A minibinder against a Knr4/Smi1-like protein

The starting design is a 70-residue minibinder that lays several strands, a loop and a helix against its target, a Knr4/Smi1-like domain-containing protein from Pseudomonadota. All structures and effects on binding here are computed with a model, not measured.

The target: MTAFTPPPLSDTLAWLLGRPVSAEDGPTEDELAAASHRLGCKVPPALHAYYAAVGRRADLMAGFQRFAPLQDLECLGDKLLFLEENQAVCWWATDAQQRVWQTTDLDAPDWHEEDLGLDAFLHTIAYYQMAQGGYPFCGMRACHGFSTQGGLAALLHAMQAQAVVDVAGLRIFTVGPQALVWYLHAEGELAEPGLFLSALDADRFEALCAQWDFDDLG

The starting binder: MYIQIFIPPNEDERKDGKITYPIVIIVKDKNGKITLVPVDIEVDDDGDNTPEELREILKEILKELLREFR

Backbone model:
């Protein structure tokens, strides 16, 4: 599955929020320019766009993985460190060519290049931030509720799920306005604990749970 | 090779002064193969030290996984 040709990042962020990005969601261009000046380099375009759009929002900056606050962005050699894994066991950086790199050690980095370029990576992270921590309502259907993987595919089809992420064992689909279904898989096989639903709106969440048999995770 | 930690939302279990986290470790090896390694991690439910205890256990598990996956 390779349908990862995302829309403009600004469109993805607006969709996730359920409204256009507003001025109070991010720092000003002057604040972004000051950060570049302090760093001694330009923030690469896609990362600049992410911070400019939502850099003051706790959900998109730290709902799951933790973006460095703008004032704390730092370079390690030719790489700009910007993202910390939610348990602080690895970090991501970008470079002038907008490649994305991961290391498990900041003192002696052993950088490994991600498959996605920075823009696609930021799309993935934005969805993941909202799916995991940003959206207030979360539900689950446990693996034992599916007799075969054909049952999952039929459910996703019936829900009219639209794929937006398929990378690194993670799949995320939109299921109407500001609602996501998502799961981990190994080679297409749904992994424990099951299929998750995350949604912005309480009434829509309740309707989706009732219609598609998700348990409310509270 | 790289790693991500997945903690399923609201799936932790609290019992007898302990929290058990059903963690999934996502490993991508040098050939691009994704392996999911489920582990249950038990830590003390003491509020202040729980995140650091979890992090230390994860670091030890990751050291073992890195040896296995090169």
């Amino acid at each position: 599955m390779t349908a990862f040709t995302p829309p403009p990042l600004s469109d993805t962020l607006a969709w996730l929020l359920g409204r256009p990005v507003s001025a109070e969601d991010g720092p000003t261009e002057d604040e972004l320019a000051a950060a570049s000046h302090r760093l001694g380099c330009k923030v690469p375009p896609a990362l600049h766009a992410y911070y400019a759009a939502v850099g003051r929002r706790a959900d998109l900056m730290a709902g799951f993985q933790r973006f460095a606050p703008l004032q704390d962005l730092e370079c390690l050699g030719d790489k700009l460190l910007f993202l910390e894994e939610n348990q602080a066991v690895c970090w991501w950086a970008t470079d002038a060519q907008q490649r994305v790199w991961q290391t498990t050690d900041l003192d002696a980095p052993d950088w490994h290049e991600e498959d996605l370029g920075l823009d696609a990576f930021l799309h993935t992270i934005a969805y993941y931030q909202m799916a995991q921590g940003g959206y207030p309502f979360c539900g689950m259907r446990a693996c034992h509720g599916f007799s075969t993987q054909g049952g999952l595919a039929a459910l996703l089809h019936a829900m009219q799920a639209q794929a937006v992420v398929d990378v690194a064992g993670l799949r995320i689909f939109t299921v109407g306005p500001q609602a996501l279904v998502w799961y981990l898989h190994a080679e297409g096989e749904l992994a424990e604990p099951g299929l998750f639903l995350s949604a912005l709106d309480a009434d829509r969440f309740e309707a989706l749970c009732a219609q598609w048999d998700f348990d409310d995770l509270g | 090779m790289y790693i991500q930690i997945f903690i399923p939302p609201n799936e932790d279990e609290r019992k007898d002064g302990k929290i058990t986290y059903p963690i999934v470790i996502i490993v991508k090896d040098k050939n691009g193969k994704i392996t999911l390694v489920p582990v249950d991690i038990e830590v003390d439910d003491d509020g202040d030290n729980t995140p650091e205890e979890l992090r230390e256990i994860l670091k030890e598990i990751l050291k073992e996984l890195l040896r296995e996956f090169r």

On the binder's first strand, Phe6 sits among target Gln132, Trp182, Leu184 and Phe196, and the following loop reaches target Pro193 and Leu217. Binder Val24, Ile26 and Leu36 gather around target Leu184, while the helix rests on target Gln87, Ala88 and Val89. Each mutant is compared with the reference, the best design so far.

What happens when L66E puts an acid on the binder's helix? The mutation is predicted to be advantageous. Leu66 only grazed target Thr104, and Glu66 lies near the like charge of target Asp110, which hardly explains a gain. The benefit may lie elsewhere: binder Tyr2 gains a hydrogen bond to target Glu114 and binder Ile3 meets target Cys90 and Thr104, although binder Ile5 loses backbone hydrogen bonds. This mutant becomes the reference.

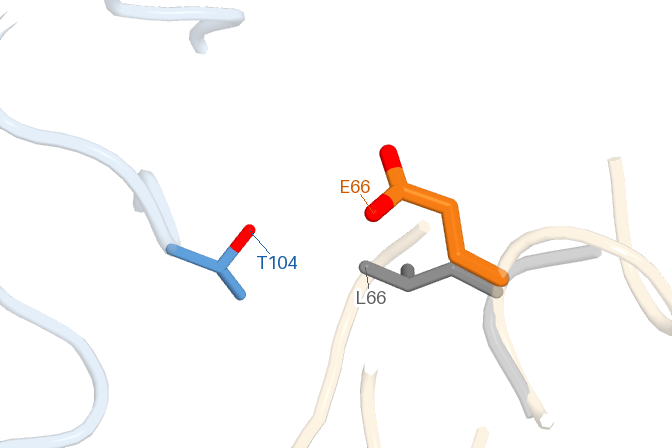
L66E beside target Thr104, with the old side chain gray, the new one orange and the target's residues blue. Throughout, dashed lines are the polar contacts of just the one model drawn; the text follows the consensus of the predictions, so the two can differ.

How does the design respond to I26A, on the third strand? The change is predicted to be tolerated, and the reference stays. Ala26 gives up target Leu184 and just brushes Ala168, but binder Leu36 now leans on that leucine, perhaps making up for the lost nonpolar surface.

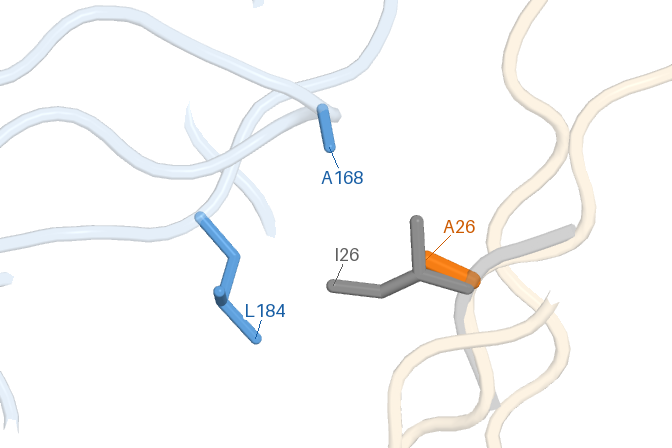
I26A with target Ala168 and Leu184.

What about Y2F+I7V+I26E+L58M? This set is computed to be strongly unfavorable, and the binder cannot be placed reliably. Phe2 lacks the hydroxyl that could bond to target Glu114, and Glu26 puts a charge where isoleucine touched target Leu184. Either could hurt, but neither is tested alone.

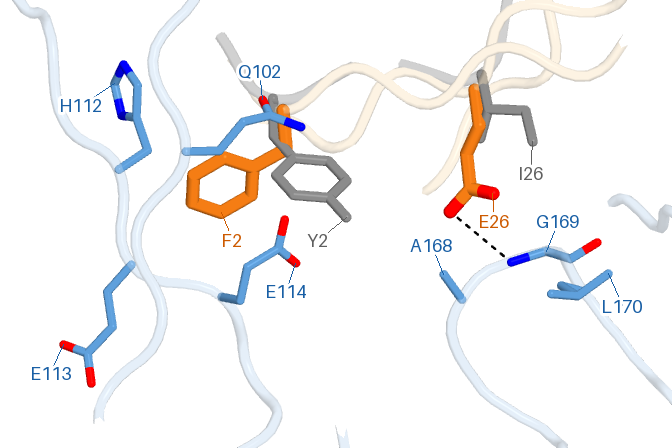
Y2F and I26E with nearby target residues, including Gln102, Glu114 and Ala168.

Does moving a side chain's branch point, as L62I does in the helix, matter? It is computed to be neutral and is not kept. Ile62 holds the contact with target Val89 and adds Thr104, while binder Glu66 trades its closeness to target Asp110 for a hydrogen bond to Thr104. Tidier contacts need not improve the prediction.

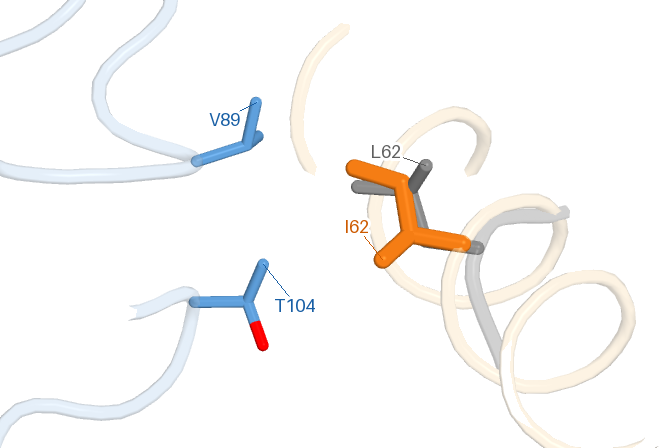
L62I with target Val89 and Thr104.

What should we expect of I3M+F6D+L62V? The trio is predicted to be tolerated, leaving the reference as it is. Asp6 abandons target Trp182, Leu184 and Phe196 for Phe64, and Met3 loses the backbone hydrogen bond to target Gln102. Binder Val62 and Glu66 gain contact with target Thr104, which may compensate, though the contacts do not fully explain so mild a result.

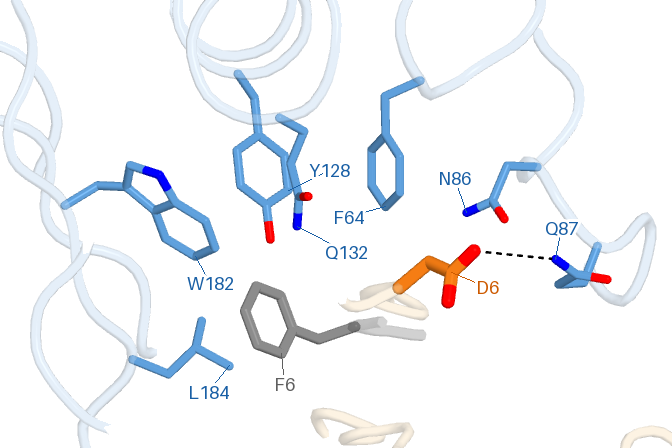
F6D with target Phe64, Gln132, Trp182 and Leu184 among its neighbors.

How does Q4L+I5V+I34N+P38N fare? It is predicted to be highly advantageous and becomes the reference. Gln4 scarcely reached target Ala168, whereas Leu4 rests against target Leu184, plausibly extending the hydrophobic cluster around binder Phe6. Asn34 exchanges contact with target Ala168 for a backbone hydrogen bond to Glu187. Val5 loosens its hold on target Glu85 and Val89, and position 38 makes no lasting contact either way. The credit belongs to the whole set.

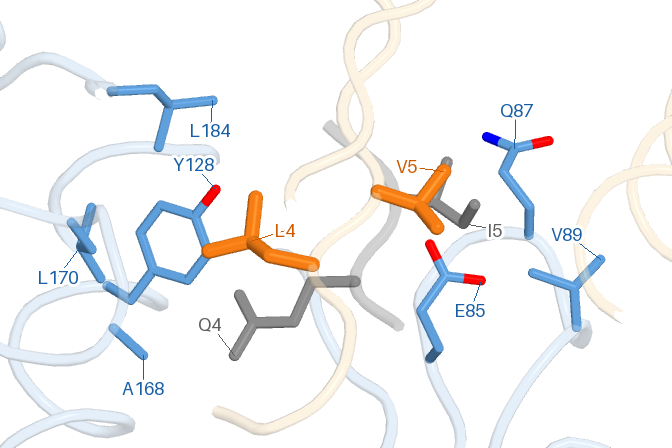
I5V and Q4L with target residues including Glu85, Val89 and Leu184.

Where does P8V+N10K+N34G lead? The result is computed to be very unfavorable. In the loop, Val8 adds target Phe196 to its contact with Pro193, but Lys10 loses the hydrogen bond to the backbone of target Leu217. Gly34 keeps its bond to target Glu187, which needs no side chain. Binder Leu4 also leaves target Leu184, and binder Phe6 leaves target Gln132 and Trp182, suggesting that the first strand is unseated.

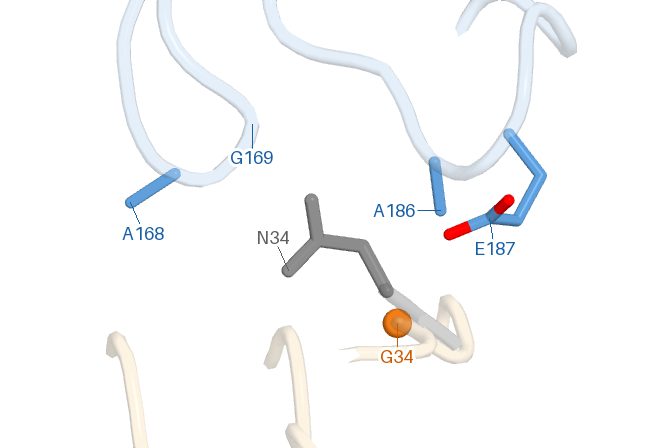
N34G with target Ala168, Gly169, Ala186 and Glu187.

And if P9I+N34I+R55I+L62V brings in branched nonpolar side chains? The combination is predicted to be severely damaging. Ile9 shifts from target Phe196 to Cys138 and Leu217, and Val62 adds target Thr104. Ile34 returns to target Ala168 without the bond to Glu187, and Ile55 cannot make arginine's hydrogen bond to the backbone of target Gln87. These lost bonds may matter, as may binder Leu4 parting from target Leu184.

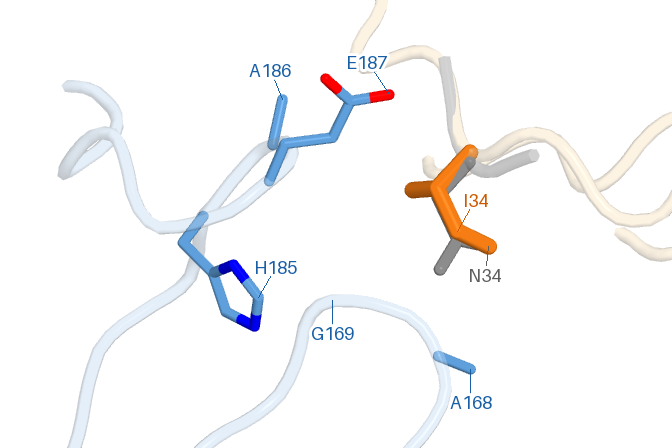
N34I with target residues including Ala168, His185 and Glu187.

What comes of I3P+I26V+L54A+R70K? It is computed to be strongly unfavorable, with no trustworthy bound arrangement to inspect. Ile3 made a backbone hydrogen bond to target Gln102, and proline, which lacks an amide hydrogen and fits strands poorly, is a reasonable suspect. Yet the binder also loses Ile26, which touched target Gly169 and Leu184, and Arg70, which touched target His112.

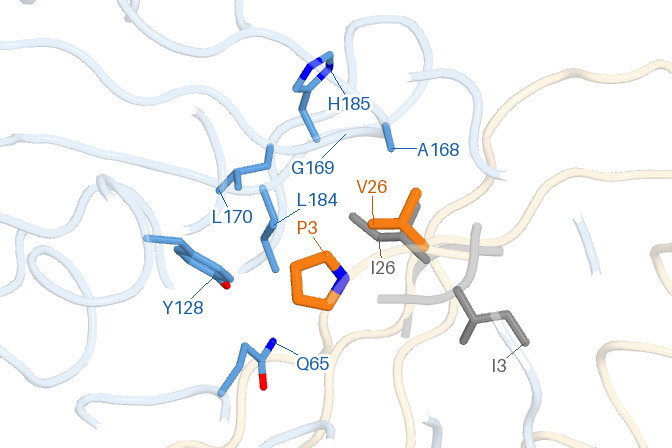
I26V and I3P with target residues including Tyr128, Gly169 and Leu184.

What does removing a helix charge with R67A do? The mutation is predicted to be tolerated but is not carried forward. Neither side chain engages the target consistently, and binder Arg55 loses its hydrogen bond to target Gln87 at no evident cost.

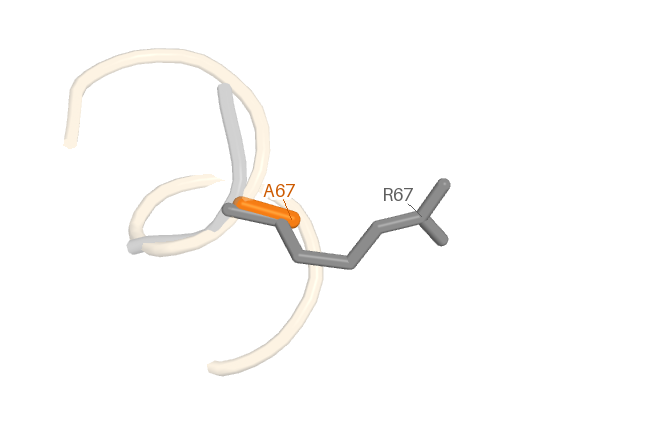
R67A, with no target residue near enough to draw.

How about L4I+F6Q+E66Q? This mutant is predicted to be badly damaging. Gln66 bonds to target Thr104 just as Glu66 does in the current reference. However, Ile4 leaves target Leu184 and only skims Tyr128, while polar Gln6 retains none of phenylalanine's contacts. Lost hydrophobic burial on the first strand is the likelier cause.

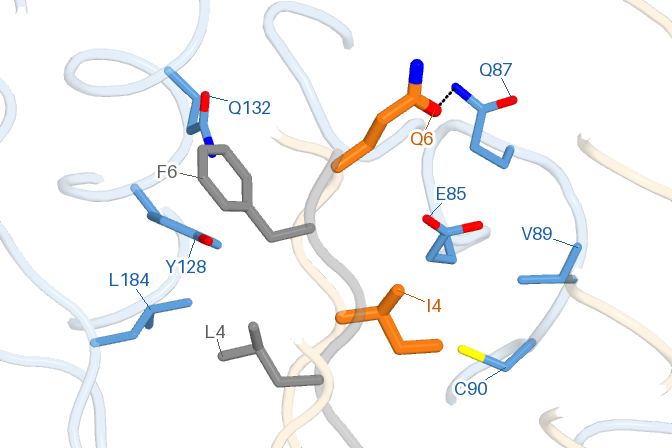
F6Q and L4I with target residues including Tyr128, Gln132 and Leu184.

What would you guess for I7V+V27I+E53R? It is computed to be favorable, and all three mutations enter the reference. Val7 touches target Gln87 as isoleucine did, and binder positions 27 and 53 have no stable target contact before or after. The contacts leave this gain unexplained.

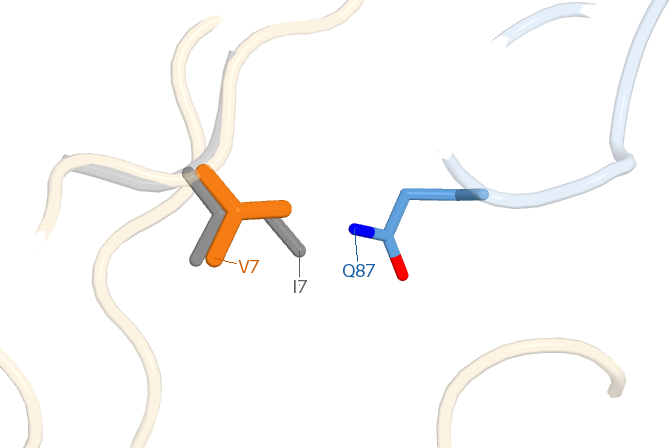
I7V beside target Gln87.

What follows from M1V+R55A+L58N+L62M? The set is predicted to be heavily damaging, and the binder's position becomes uncertain. Met1 had no regular partner, but binder Arg55, Leu58 and Leu62 together covered target Gln87, Ala88 and Val89. Shortening one and making another polar may spoil that face of the helix.

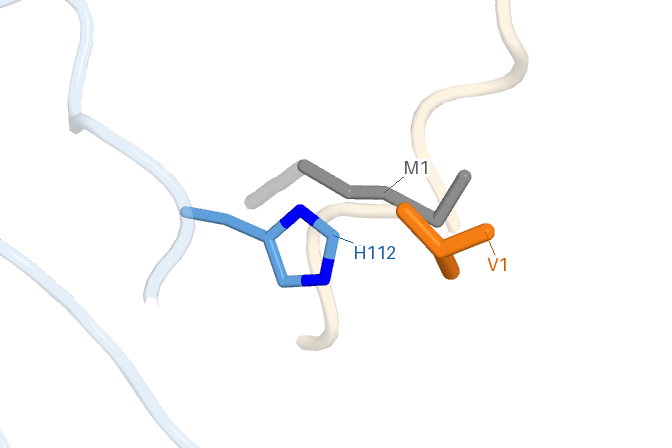
M1V near target His112.

Does I23T+N49S+P51K shift the balance? It is computed to be about neutral, so the reference stands. None of these binder positions holds on to the target in either form. Binder Val24 and Ile26 slip off target Leu184 without apparent penalty, echoing I26A.

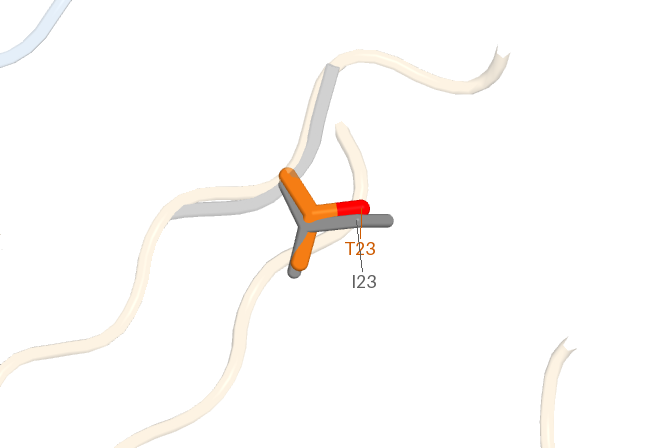
I23T, with no target residue within drawing distance.

What if F6L alone swaps a ring for an aliphatic side chain? This single mutation is predicted to be severely damaging. Leu6 still touches target Trp182 and Leu184 but misses Gln132 and Phe196. Binder Leu4 loses target Leu184, and binder Arg70 loses its salt bridge to target Asp110. The broad ring seems to seat this reference, although the earlier tolerance of Asp6 suggests that its importance depends on the surrounding sequence.

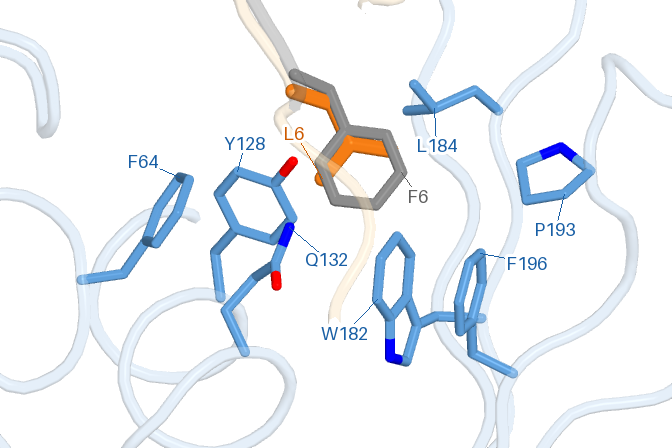
F6L with target residues including Gln132, Trp182, Leu184 and Phe196.

How does M1S+K59A+E66Y compare? It is computed to be very unfavorable. Ser1 merely grazes target Glu113 and Glu114, and Ala59 largely gives up lysine's contact with target Val89. Tyr66 stays against target Thr104 but hydrogen-bonds to Gln102 instead. Binder Leu4 and Arg70 lose the same partners as with F6L, so the disturbance may spread across the interface.

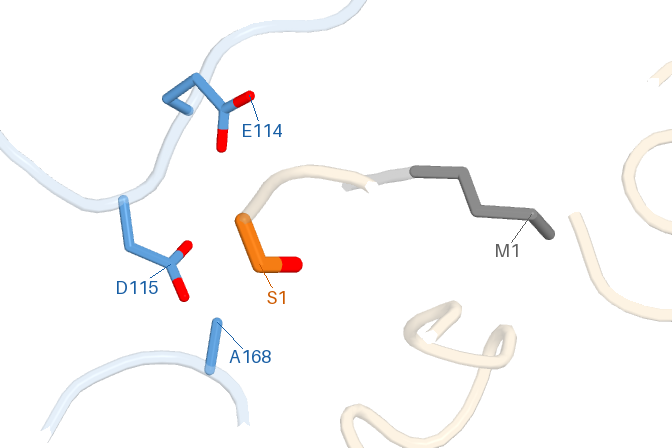
M1S, with the old binder laid onto the new pose, near target Glu114, Asp115 and Ala168.

What is the effect of I26K+R55Y+L62I? Together they are predicted to be strongly damaging. Tyr55 spreads over target Gln87, Ala88 and Val89 but loses arginine's hydrogen bond, and Ile62 keeps target Val89. Lys26 moves from target Gly169 and Leu184 to Ala168. Binder Leu4 comes off target Leu184 and binder Phe6 off target Gln132 and Phe196, losses that new contacts elsewhere apparently cannot offset.

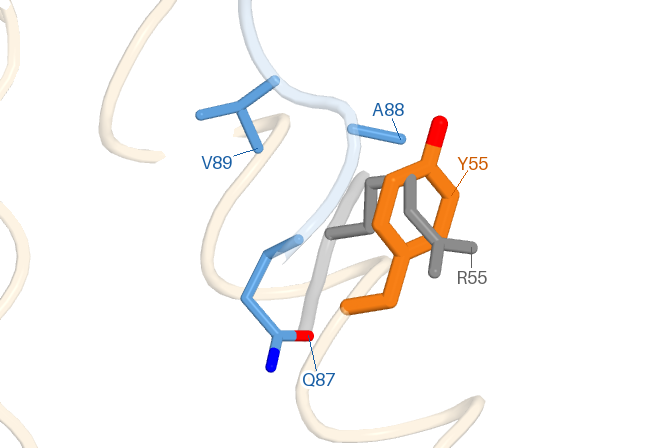
R55Y with target Gln87, Ala88 and Val89.

The best design therefore carries Q4L+I5V+I7V+V27I+I34N+P38N+E53R+L66E. It is predicted to be far better than the start, and its interface is modelled with confidence.

Its sequence: MYILVFVPPNEDERKDGKITYPIVIIIKDKNGKNTLVNVDIEVDDDGDNTPERLREILKEILKELEREFR

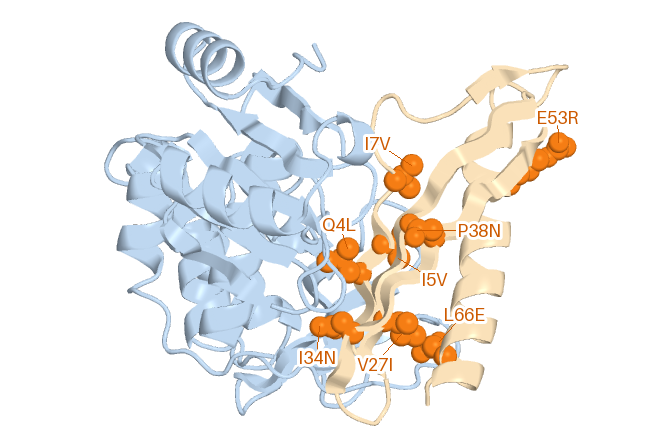
The whole final complex, with the target pale blue, the binder pale orange and side chains that differ from the start as orange spheres.

So what does this target want? The predictions favor a binder with phenylalanine at position 6, against target Gln132, Trp182, Leu184 and Phe196, and leucine at position 4, against target Leu184. That leucine is never tested alone, but once it is present, its contact disappears in every damaging mutant that can be placed. The favored binder also keeps Pro8 and Pro9 on target Pro193 and Phe196, and hydrogen bonds involving the backbone from Ile3 to target Gln102 and from Asn10 to target Leu217.

Along the binder's helix, the predictions favor Arg55 bonded to target Gln87, aliphatic side chains at 58 and 62 over target Val89, and glutamate rather than leucine at 66, beside target Thr104. Binder Lys28 and Arg70 pair with target Asp115 and Asp110, while binder positions 23, 49, 51 and 67 accept change. They argue against replacing Phe6 in this design and, less firmly because the mutations come in groups, against proline at binder position 3, a charge at 26, a polar residue at 58, or replacing Pro8 or Pro9.